# Mutating a minibinder against an archaeal DUF167 domain-containing protein

Target sequence: MKIKIKVHSNSSQEKINKIDDNFYEVWLKEKPIDNKANLKIQQMLKEYFSCDVKIKSGFSSKIKILELIA

Starting binder, 86 residues: SSYAEELARRLKEFKKIAEKVLAKLREAVKKGDAKLFKEFLKEGDRLLAESNPISDEFQLEFADDMFDLINQFDAVMAAAGLSSSQ

Predicted structure:
Amino acid sequence: MKIKIKVHSNSSQEKINKIDDNFYEVWLKEKPIDNKANLKIQQMLKEYFSCDVKIKSGFSSKIKILELIA
Amino acid sequence: SSYAEELARRLKEFKKIAEKVLAKLREAVKKGDAKLFKEFLKEGDRLLAESNPISDEFQLEFADDMFDLINQFDAVMAAAGLSSSQ
Repeated sequence: MKIKIKVHSNSSQEKINKIDDNFYEVWLKEKPIDNKANLKIQQMLKEYFSCDVKIKSGFSSKIKILELIA
Repeated sequence: SSYAEELARRLKEFKKIAEKVLAKLREAVKKGDAKLFKEFLKEGDRLLAESNPISDEFQLEFADDMFDLINQFDAVMAAAGLSSSQ
């Protein structure tokens, strides 16, 4: 299953909002182009969905496409 | 204003590039060409990164088109019996 996310970096919050079945918004404290930001996103989504996640596209973009690995 | 005209020109440029990238991704799906798909997926990724300051609407529309083509390509690879991390 694949999802799209819009990332809001440098936030005061860490949260995930569901916009629709395959689109989410993610807020994180990390900077937008840091490898640590991508690792944090995967951690947050892994906890949220209870499965591993893989970035398919948008590694350096605020819009990312990810795959949920069941 | 000249600022608004420059922004519109930049957006139009990104849309032209996006059309070319999507056309190549569609070609790769039609042919089952994994090398071509991977090459132009990377180009789409660069365009998403470069368009961060331009337009959320553009980025979301382009990402939607890429999302569909990624799913179509994965289906083509699965149907052909090729290994993939679907």

The site on this DUF167 protein combines a surface of strands with a loop running from G58 to K62. The target's strands offer the lysines K2, K4 and K6 alongside the nonpolar F23, I63 and I65. The binder's helix 2 meets the loop, while its helix 3 lies across the strands.

All structures and binding effects here are computed, and none has been tested by experiment. Each mutant is made from the running best, initially the starting binder, and its mutations carry forward only if it takes that place.

## D45→N, M66→E and D74→E

Binder D45 hydrogen-bonds to target S57 and the backbone of G58 and F59, binder M66 grazes target S57 and I65, and binder D74 forms a salt bridge with target K2. Do these mutations make a weaker binder?

Yes, it is predicted to be weaker, and it has no reliable placement on the target. Losing the charge at 45, adding one near target I65 or lengthening the acid at 74 could each contribute.

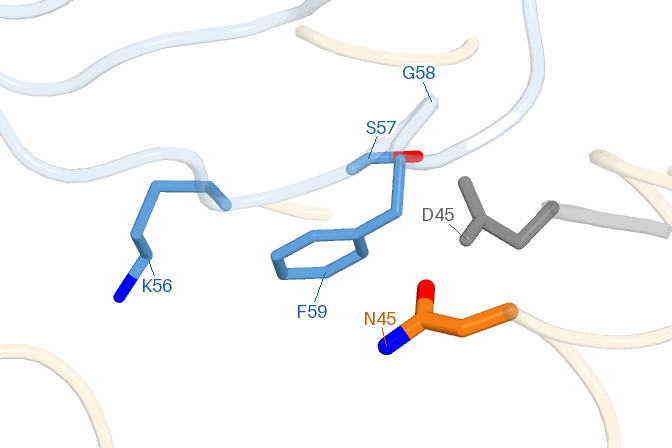
D45→N overlaid on the earlier pose near target S57, G58 and F59, with the old side chain gray, the new one orange and target residues blue. The close-ups each come from a single predicted structure, whose polar contacts are dashed; the description keeps to bonds found in a majority of the models.

## F67→D

In helix 3, binder F67 rests against target K2, I3, K4, N22 and I65. Is aspartate likely to make the binder stickier?

No, it is expected to be less sticky. No clear bound arrangement emerges, probably because a small, charged side chain cannot replace the ring's nonpolar packing.

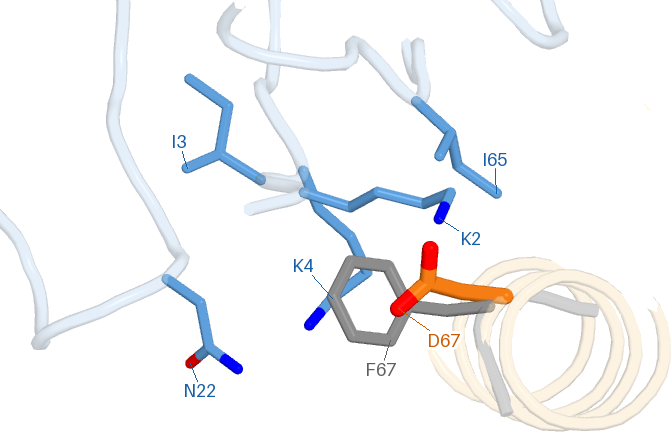
F67→D overlaid on the earlier pose, with target K2, K4 and I65.

## A63→W

Binder A63, in helix 3, only brushes target K4, I63 and I65. Does tryptophan reduce the predicted affinity?

No, it leaves it about as is, and alanine stays. The ring lies against those residues and also target I5, F23 and K64. There seems to be room here, but extra contact brings no clear benefit.

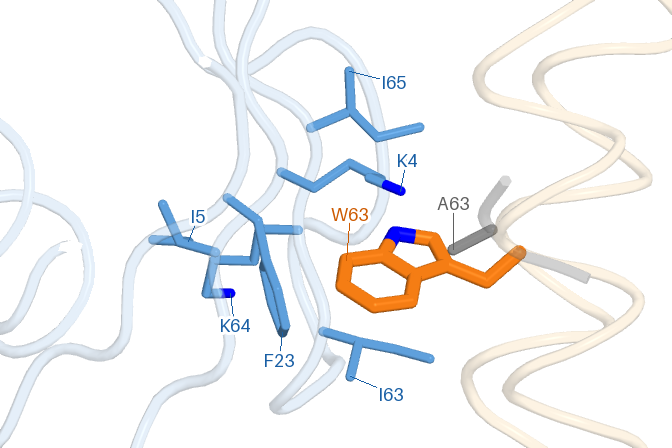
A63→W with target K4, F23, I63 and I65.

## I70→L

Binder I70, in helix 3, sits against target K2 and I65. Might leucine weaken binding?

On the contrary, predicted binding is far stronger, and this mutant becomes the running best. Leucine touches the same residues, so the contacts do not explain the gain. Branching farther from the backbone, it may suit the helix better.

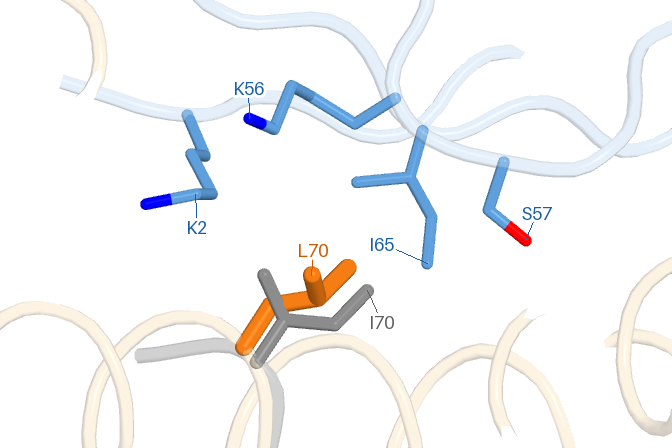
I70→L with target K2, K56, S57 and I65.

## N52→S

In helix 2, binder N52 hydrogen-bonds to target S61 and the backbone of S60 and K62. Is serine likely to make the binder stickier?

No, it is predicted to be far less sticky, with no dependable fit to the target. Serine can form hydrogen bonds but is probably too short to span this loop as asparagine does.

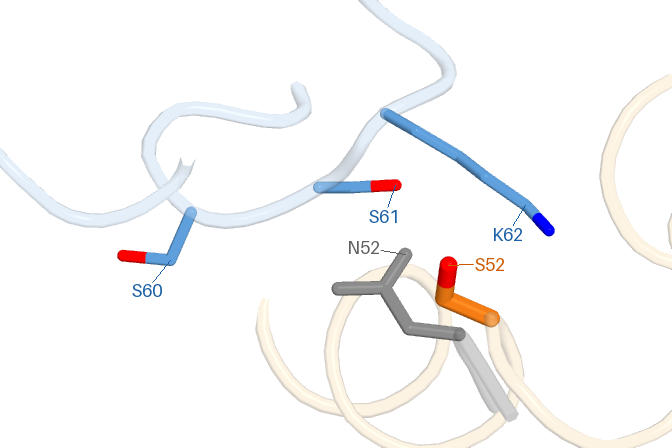
N52→S overlaid on the earlier pose, with target S60, S61 and K62.

## D64→F

Binder D64, in helix 3, forms a salt bridge with target K4. Does phenylalanine reduce the binder's affinity?

Yes, it reduces the computed affinity. The ring leans on target K4, but that packing apparently does not repay the lost charge pairing.

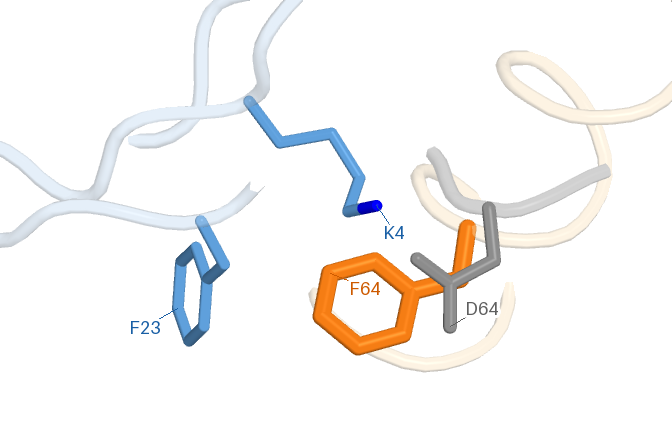
D64→F with target K4 and F23.

## D45→L, N52→M and D64→P

Binder D45 and N52 hydrogen-bond to the target loop, and binder D64 pairs with target K4. Do these mutations make a weaker binder?

Yes, a far weaker one by prediction, and its position on the target is uncertain. The new side chains cannot supply the old polar bonds, and proline may distort helix 3, though their effects cannot be separated.

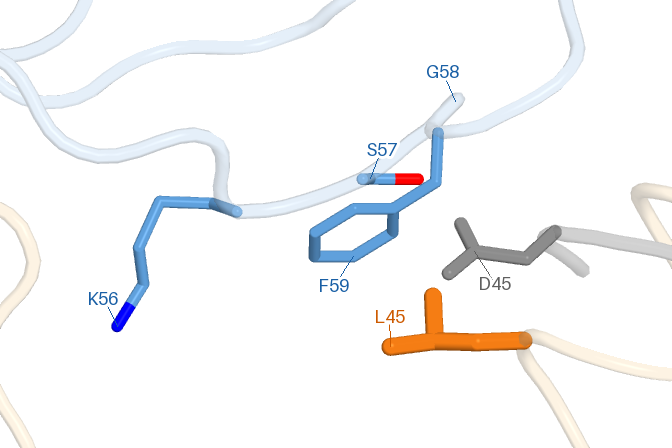
D45→L overlaid on the earlier pose, with target S57, G58 and F59.

## N52→E

Binder N52 bonds with target S60, S61 and K62. Is glutamate, which could attract that lysine, likely to make the binder stickier?

No, it is expected to be far less sticky, and no convincing complex forms in the model. Together with the serine result, this suggests that the loop needs a side chain of a particular length.

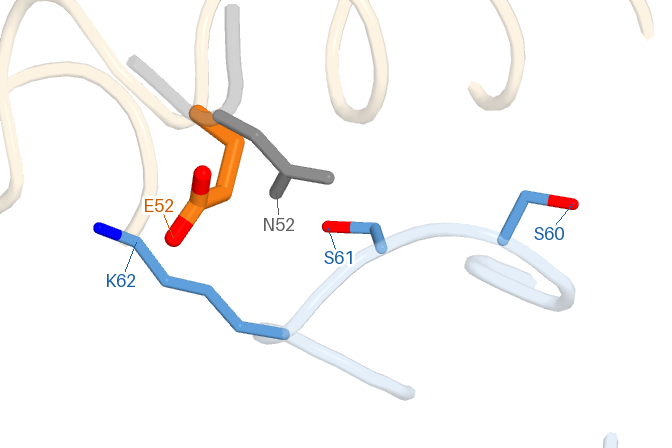
N52→E overlaid on the earlier pose, with target S60, S61 and K62.

## D56→E

Binder D56, in helix 3, forms salt bridges with target K6 and K62. Does glutamate reduce the affinity?

Yes, it greatly reduces the predicted affinity, leaving the binder's placement unresolved. The charge is unchanged, so the extra methylene probably puts the acid in a poor position between the lysines.

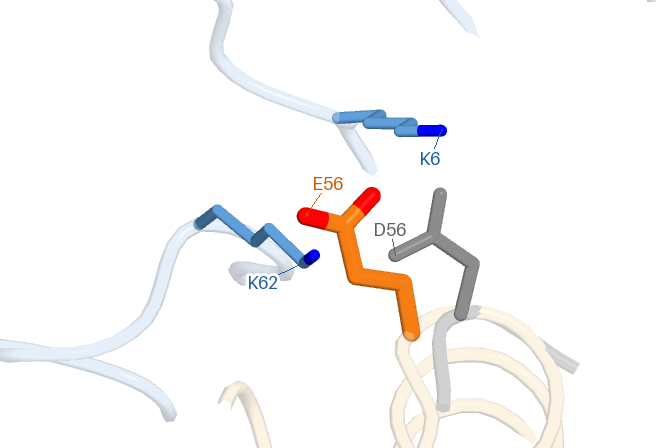
D56→E overlaid on the earlier pose, with target K6 and K62.

## F14→N

Binder F14 lies in helix 1 and has no lasting contact with the target. Might asparagine here weaken binding?

No, modelled binding is in fact stronger, and the mutation joins I70→L in the running best. Asparagine makes no steady contact either, so the interface offers no explanation. An indirect effect on how the helices sit together is possible.

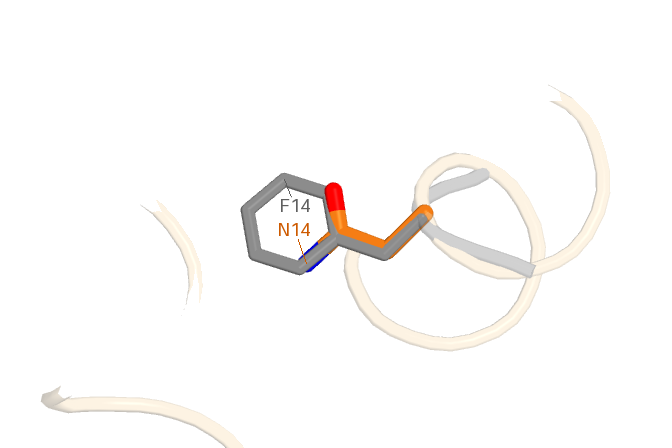
F14→N, with no target residue close enough to draw.

## N52→D and Q59→L

Binder N52 hydrogen-bonds to the backbone of target S60 and K62, while binder Q59, in helix 3, rests on target K62 and I63. Is this pair likely to make the binder stickier?

Yes, it is predicted to be stickier, and both mutations enter the running best. Binder D52 bonds to target S61 and K62, binder L59 keeps glutamine's partners, and binder D45 gains a bond to the backbone of target F59. Aspartate preserves asparagine's length and leucine may suit the nonpolar target I63, but neither can be credited alone.

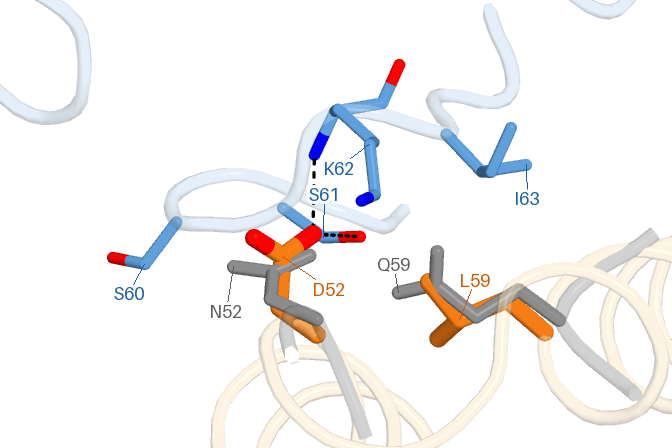
N52→D and Q59→L with target S60, S61, K62 and I63.

## D56→Y

Binder D56 still bridges target K6 and K62. Does tyrosine reduce the affinity?

Yes, the computed affinity falls. Tyrosine lies against target K6 and I63, and binder D52 picks up a salt bridge with target K62. These apparently fail to replace a short acid serving both lysines.

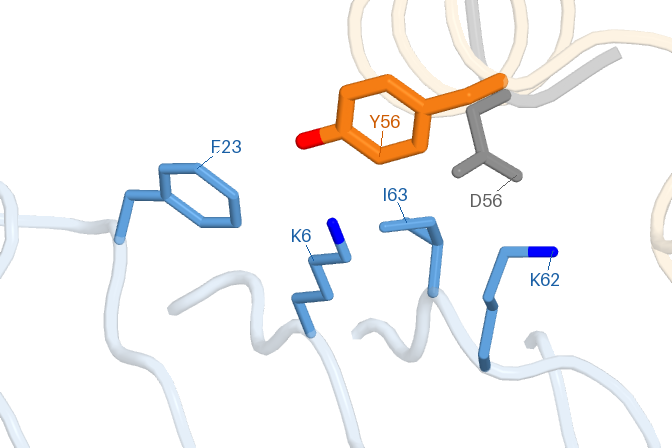
D56→Y with target K6, F23, K62 and I63.

## A63→D, F67→E and Q86→E

Binder A63 skims the target strands, binder F67 covers the patch around target I3 and I65, and the binder's terminal Q86 grazes target K54. Do these mutations make a weaker binder?

Yes, it is predicted to be far weaker, and it sits differently. Binder E67 forms a salt bridge with target K2 and touches target I65, while the other new acids find no steady partner. As with F67→D, charge on a nonpolar patch may be costly, though the other mutations could contribute.

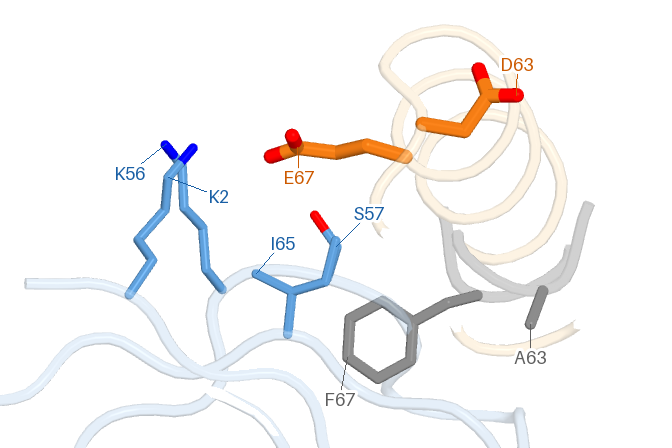
F67→E and A63→D near target K2, S57 and I65, with the old binder overlaid on the new pose.

## D52→F, M66→V and D74→I

Binder D52 bonds to target S61 and K62, and binder M66 brushes target S57 and I65. Binder D74 pairs with target K2 but lies near the like-charged target E67. Is this mutant likely to be stickier?

No, it is expected to be far less sticky, with no trustworthy bound arrangement. A bulky ring at 52 plausibly disrupts the loop bonds, but the mutations at 66 and 74 may share the blame.

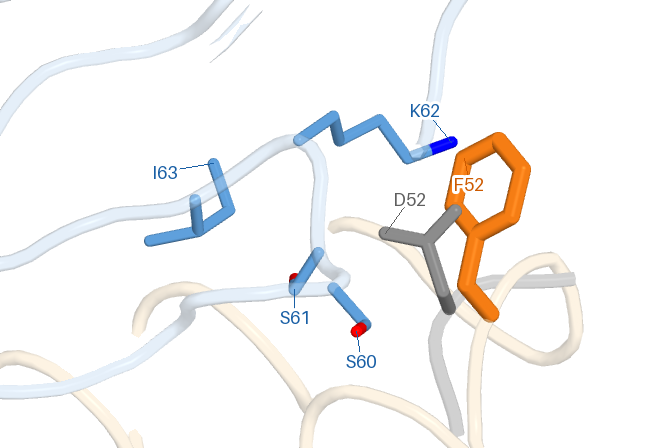
D52→F overlaid on the earlier pose, with target S60, S61 and K62.

## F67→I

Binder F67 contacts target K2, I3, K4, N22 and I65. Does isoleucine reduce the affinity?

No, the predicted affinity is about the same, and the running best stands. Isoleucine keeps all those partners except target N22, suggesting that nonpolar bulk suffices without a ring. Binder D52 loses its loop hydrogen bonds, while the backbone of binder L48 bonds to target S61 and binder L60 and A63 settle against target K4.

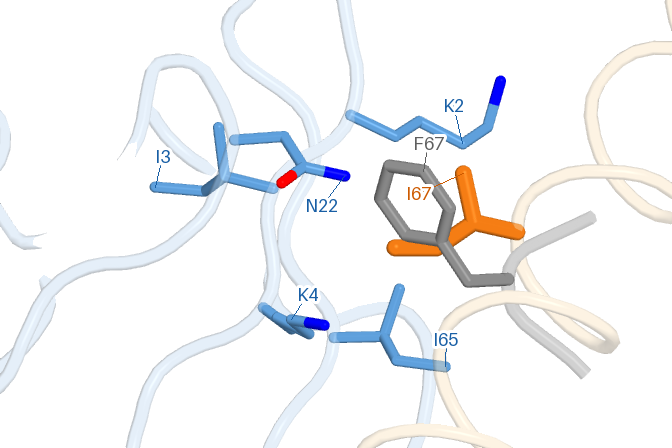
F67→I with target K2, I3, K4, N22 and I65.

## D56→T, N71→D and Q86→M

Binder D56 pairs with target K6 and K62, while binder N71 and Q86 lightly touch target K2 and K54, respectively. Might these mutations weaken binding?

Yes, modelled binding is weaker. Threonine hydrogen-bonds to target K62, the new aspartate pairs with target K2, and methionine's backbone bonds to target K56. Losing the salt bridges at binder position 56 may outweigh these gains, although this mutant does not isolate that effect.

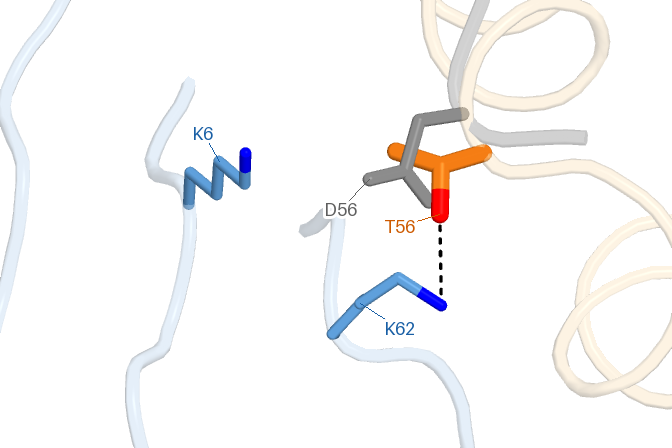
D56→T with target K6 and K62.

## L70→M

Binder L70 rests against target K2 and I65. Is methionine likely to make the binder stickier?

No, predicted binding is essentially unchanged, so leucine stays. Methionine also reaches target K56 and S57, while binder D45 loses its bond to the backbone of target F59. Leucine and methionine both favor helices, which may explain their shared advantage over isoleucine here.

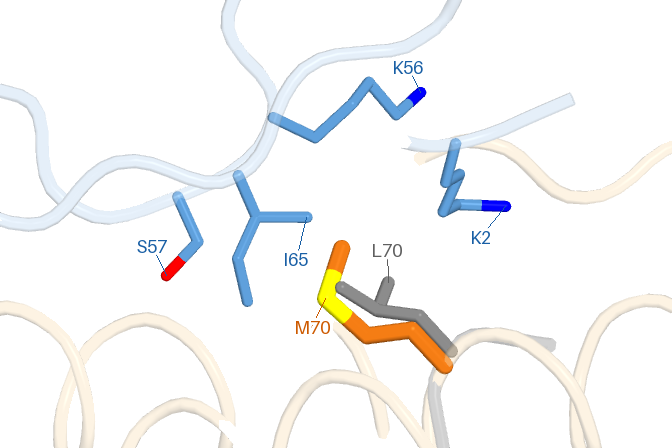
L70→M with target K2, K56, S57 and I65.

## D52→N, F62→L and F67→I

Binder D52 bonds to target S61 and K62, binder F62 in helix 3 has no steady target partner, and binder F67 covers the patch around target I3 and I65. Do these mutations reduce the affinity?

No, they raise the predicted affinity, and all enter the running best. Binder N52 keeps the loop bonds, and binder I67 retains most of the ring's contacts. Binder L48 gains contact with target G58 and S61, and binder L60 with target K4, while binder L70 leaves target I65. Since F67→I alone makes little difference, the gain probably involves the other mutations or the combination.

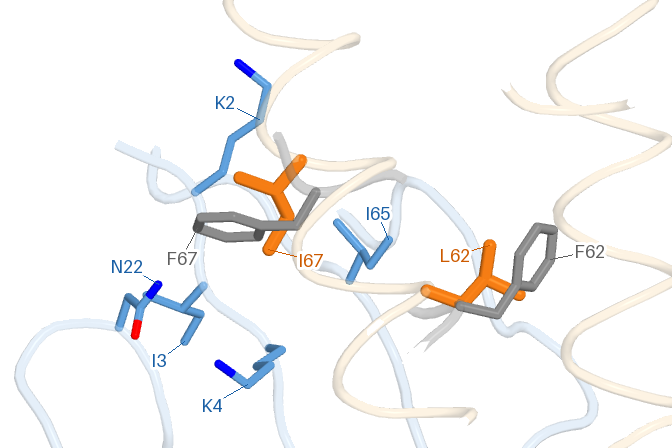
F67→I and F62→L with target K2, I3, K4 and I65.

## The best design and what the target wants

The best design overall: SSYAEELARRLKENKKIAEKVLAKLREAVKKGDAKLFKEFLKEGDRLLAESNPISDEFLLELADDMIDLLNQFDAVMAAAGLSSSQ

It carries F14→N, Q59→L, F62→L, F67→I and I70→L, with asparagine restored at 52. It is predicted to bind far better than the start, through a confidently modelled interface.

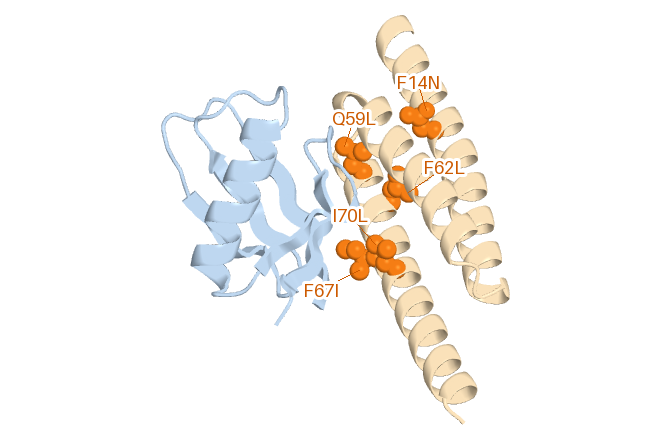
The whole final complex, with the target pale blue, the binder pale orange and side chains that differ from the start as orange spheres.

At the target loop, the predictions favor short polar side chains. Binder position 52 does best with asparagine or aspartate, bonding to target S61 and K62, and both serine and glutamate are costly. Binder D45 bonds to target S57 and the backbone of G58 and F59, though it is never mutated alone.

Opposite the target's lysines, they favor aspartates: binder D56 for target K6 and K62, and binder D64 for target K4. Binder D74 likewise pairs with target K2, but its separate value is untested. Across the strands, the favored design uses nonpolar side chains, with leucine at binder positions 59 and 60, phenylalanine or isoleucine at 67, and leucine or methionine at 70.

In the binder, the predictions argue against acids at 67, isoleucine at 70, a longer acid at 56, and aromatic rings in place of the salt bridges at 56 and 64. They favor matching each side chain's length and chemistry to its site over simply adding contact.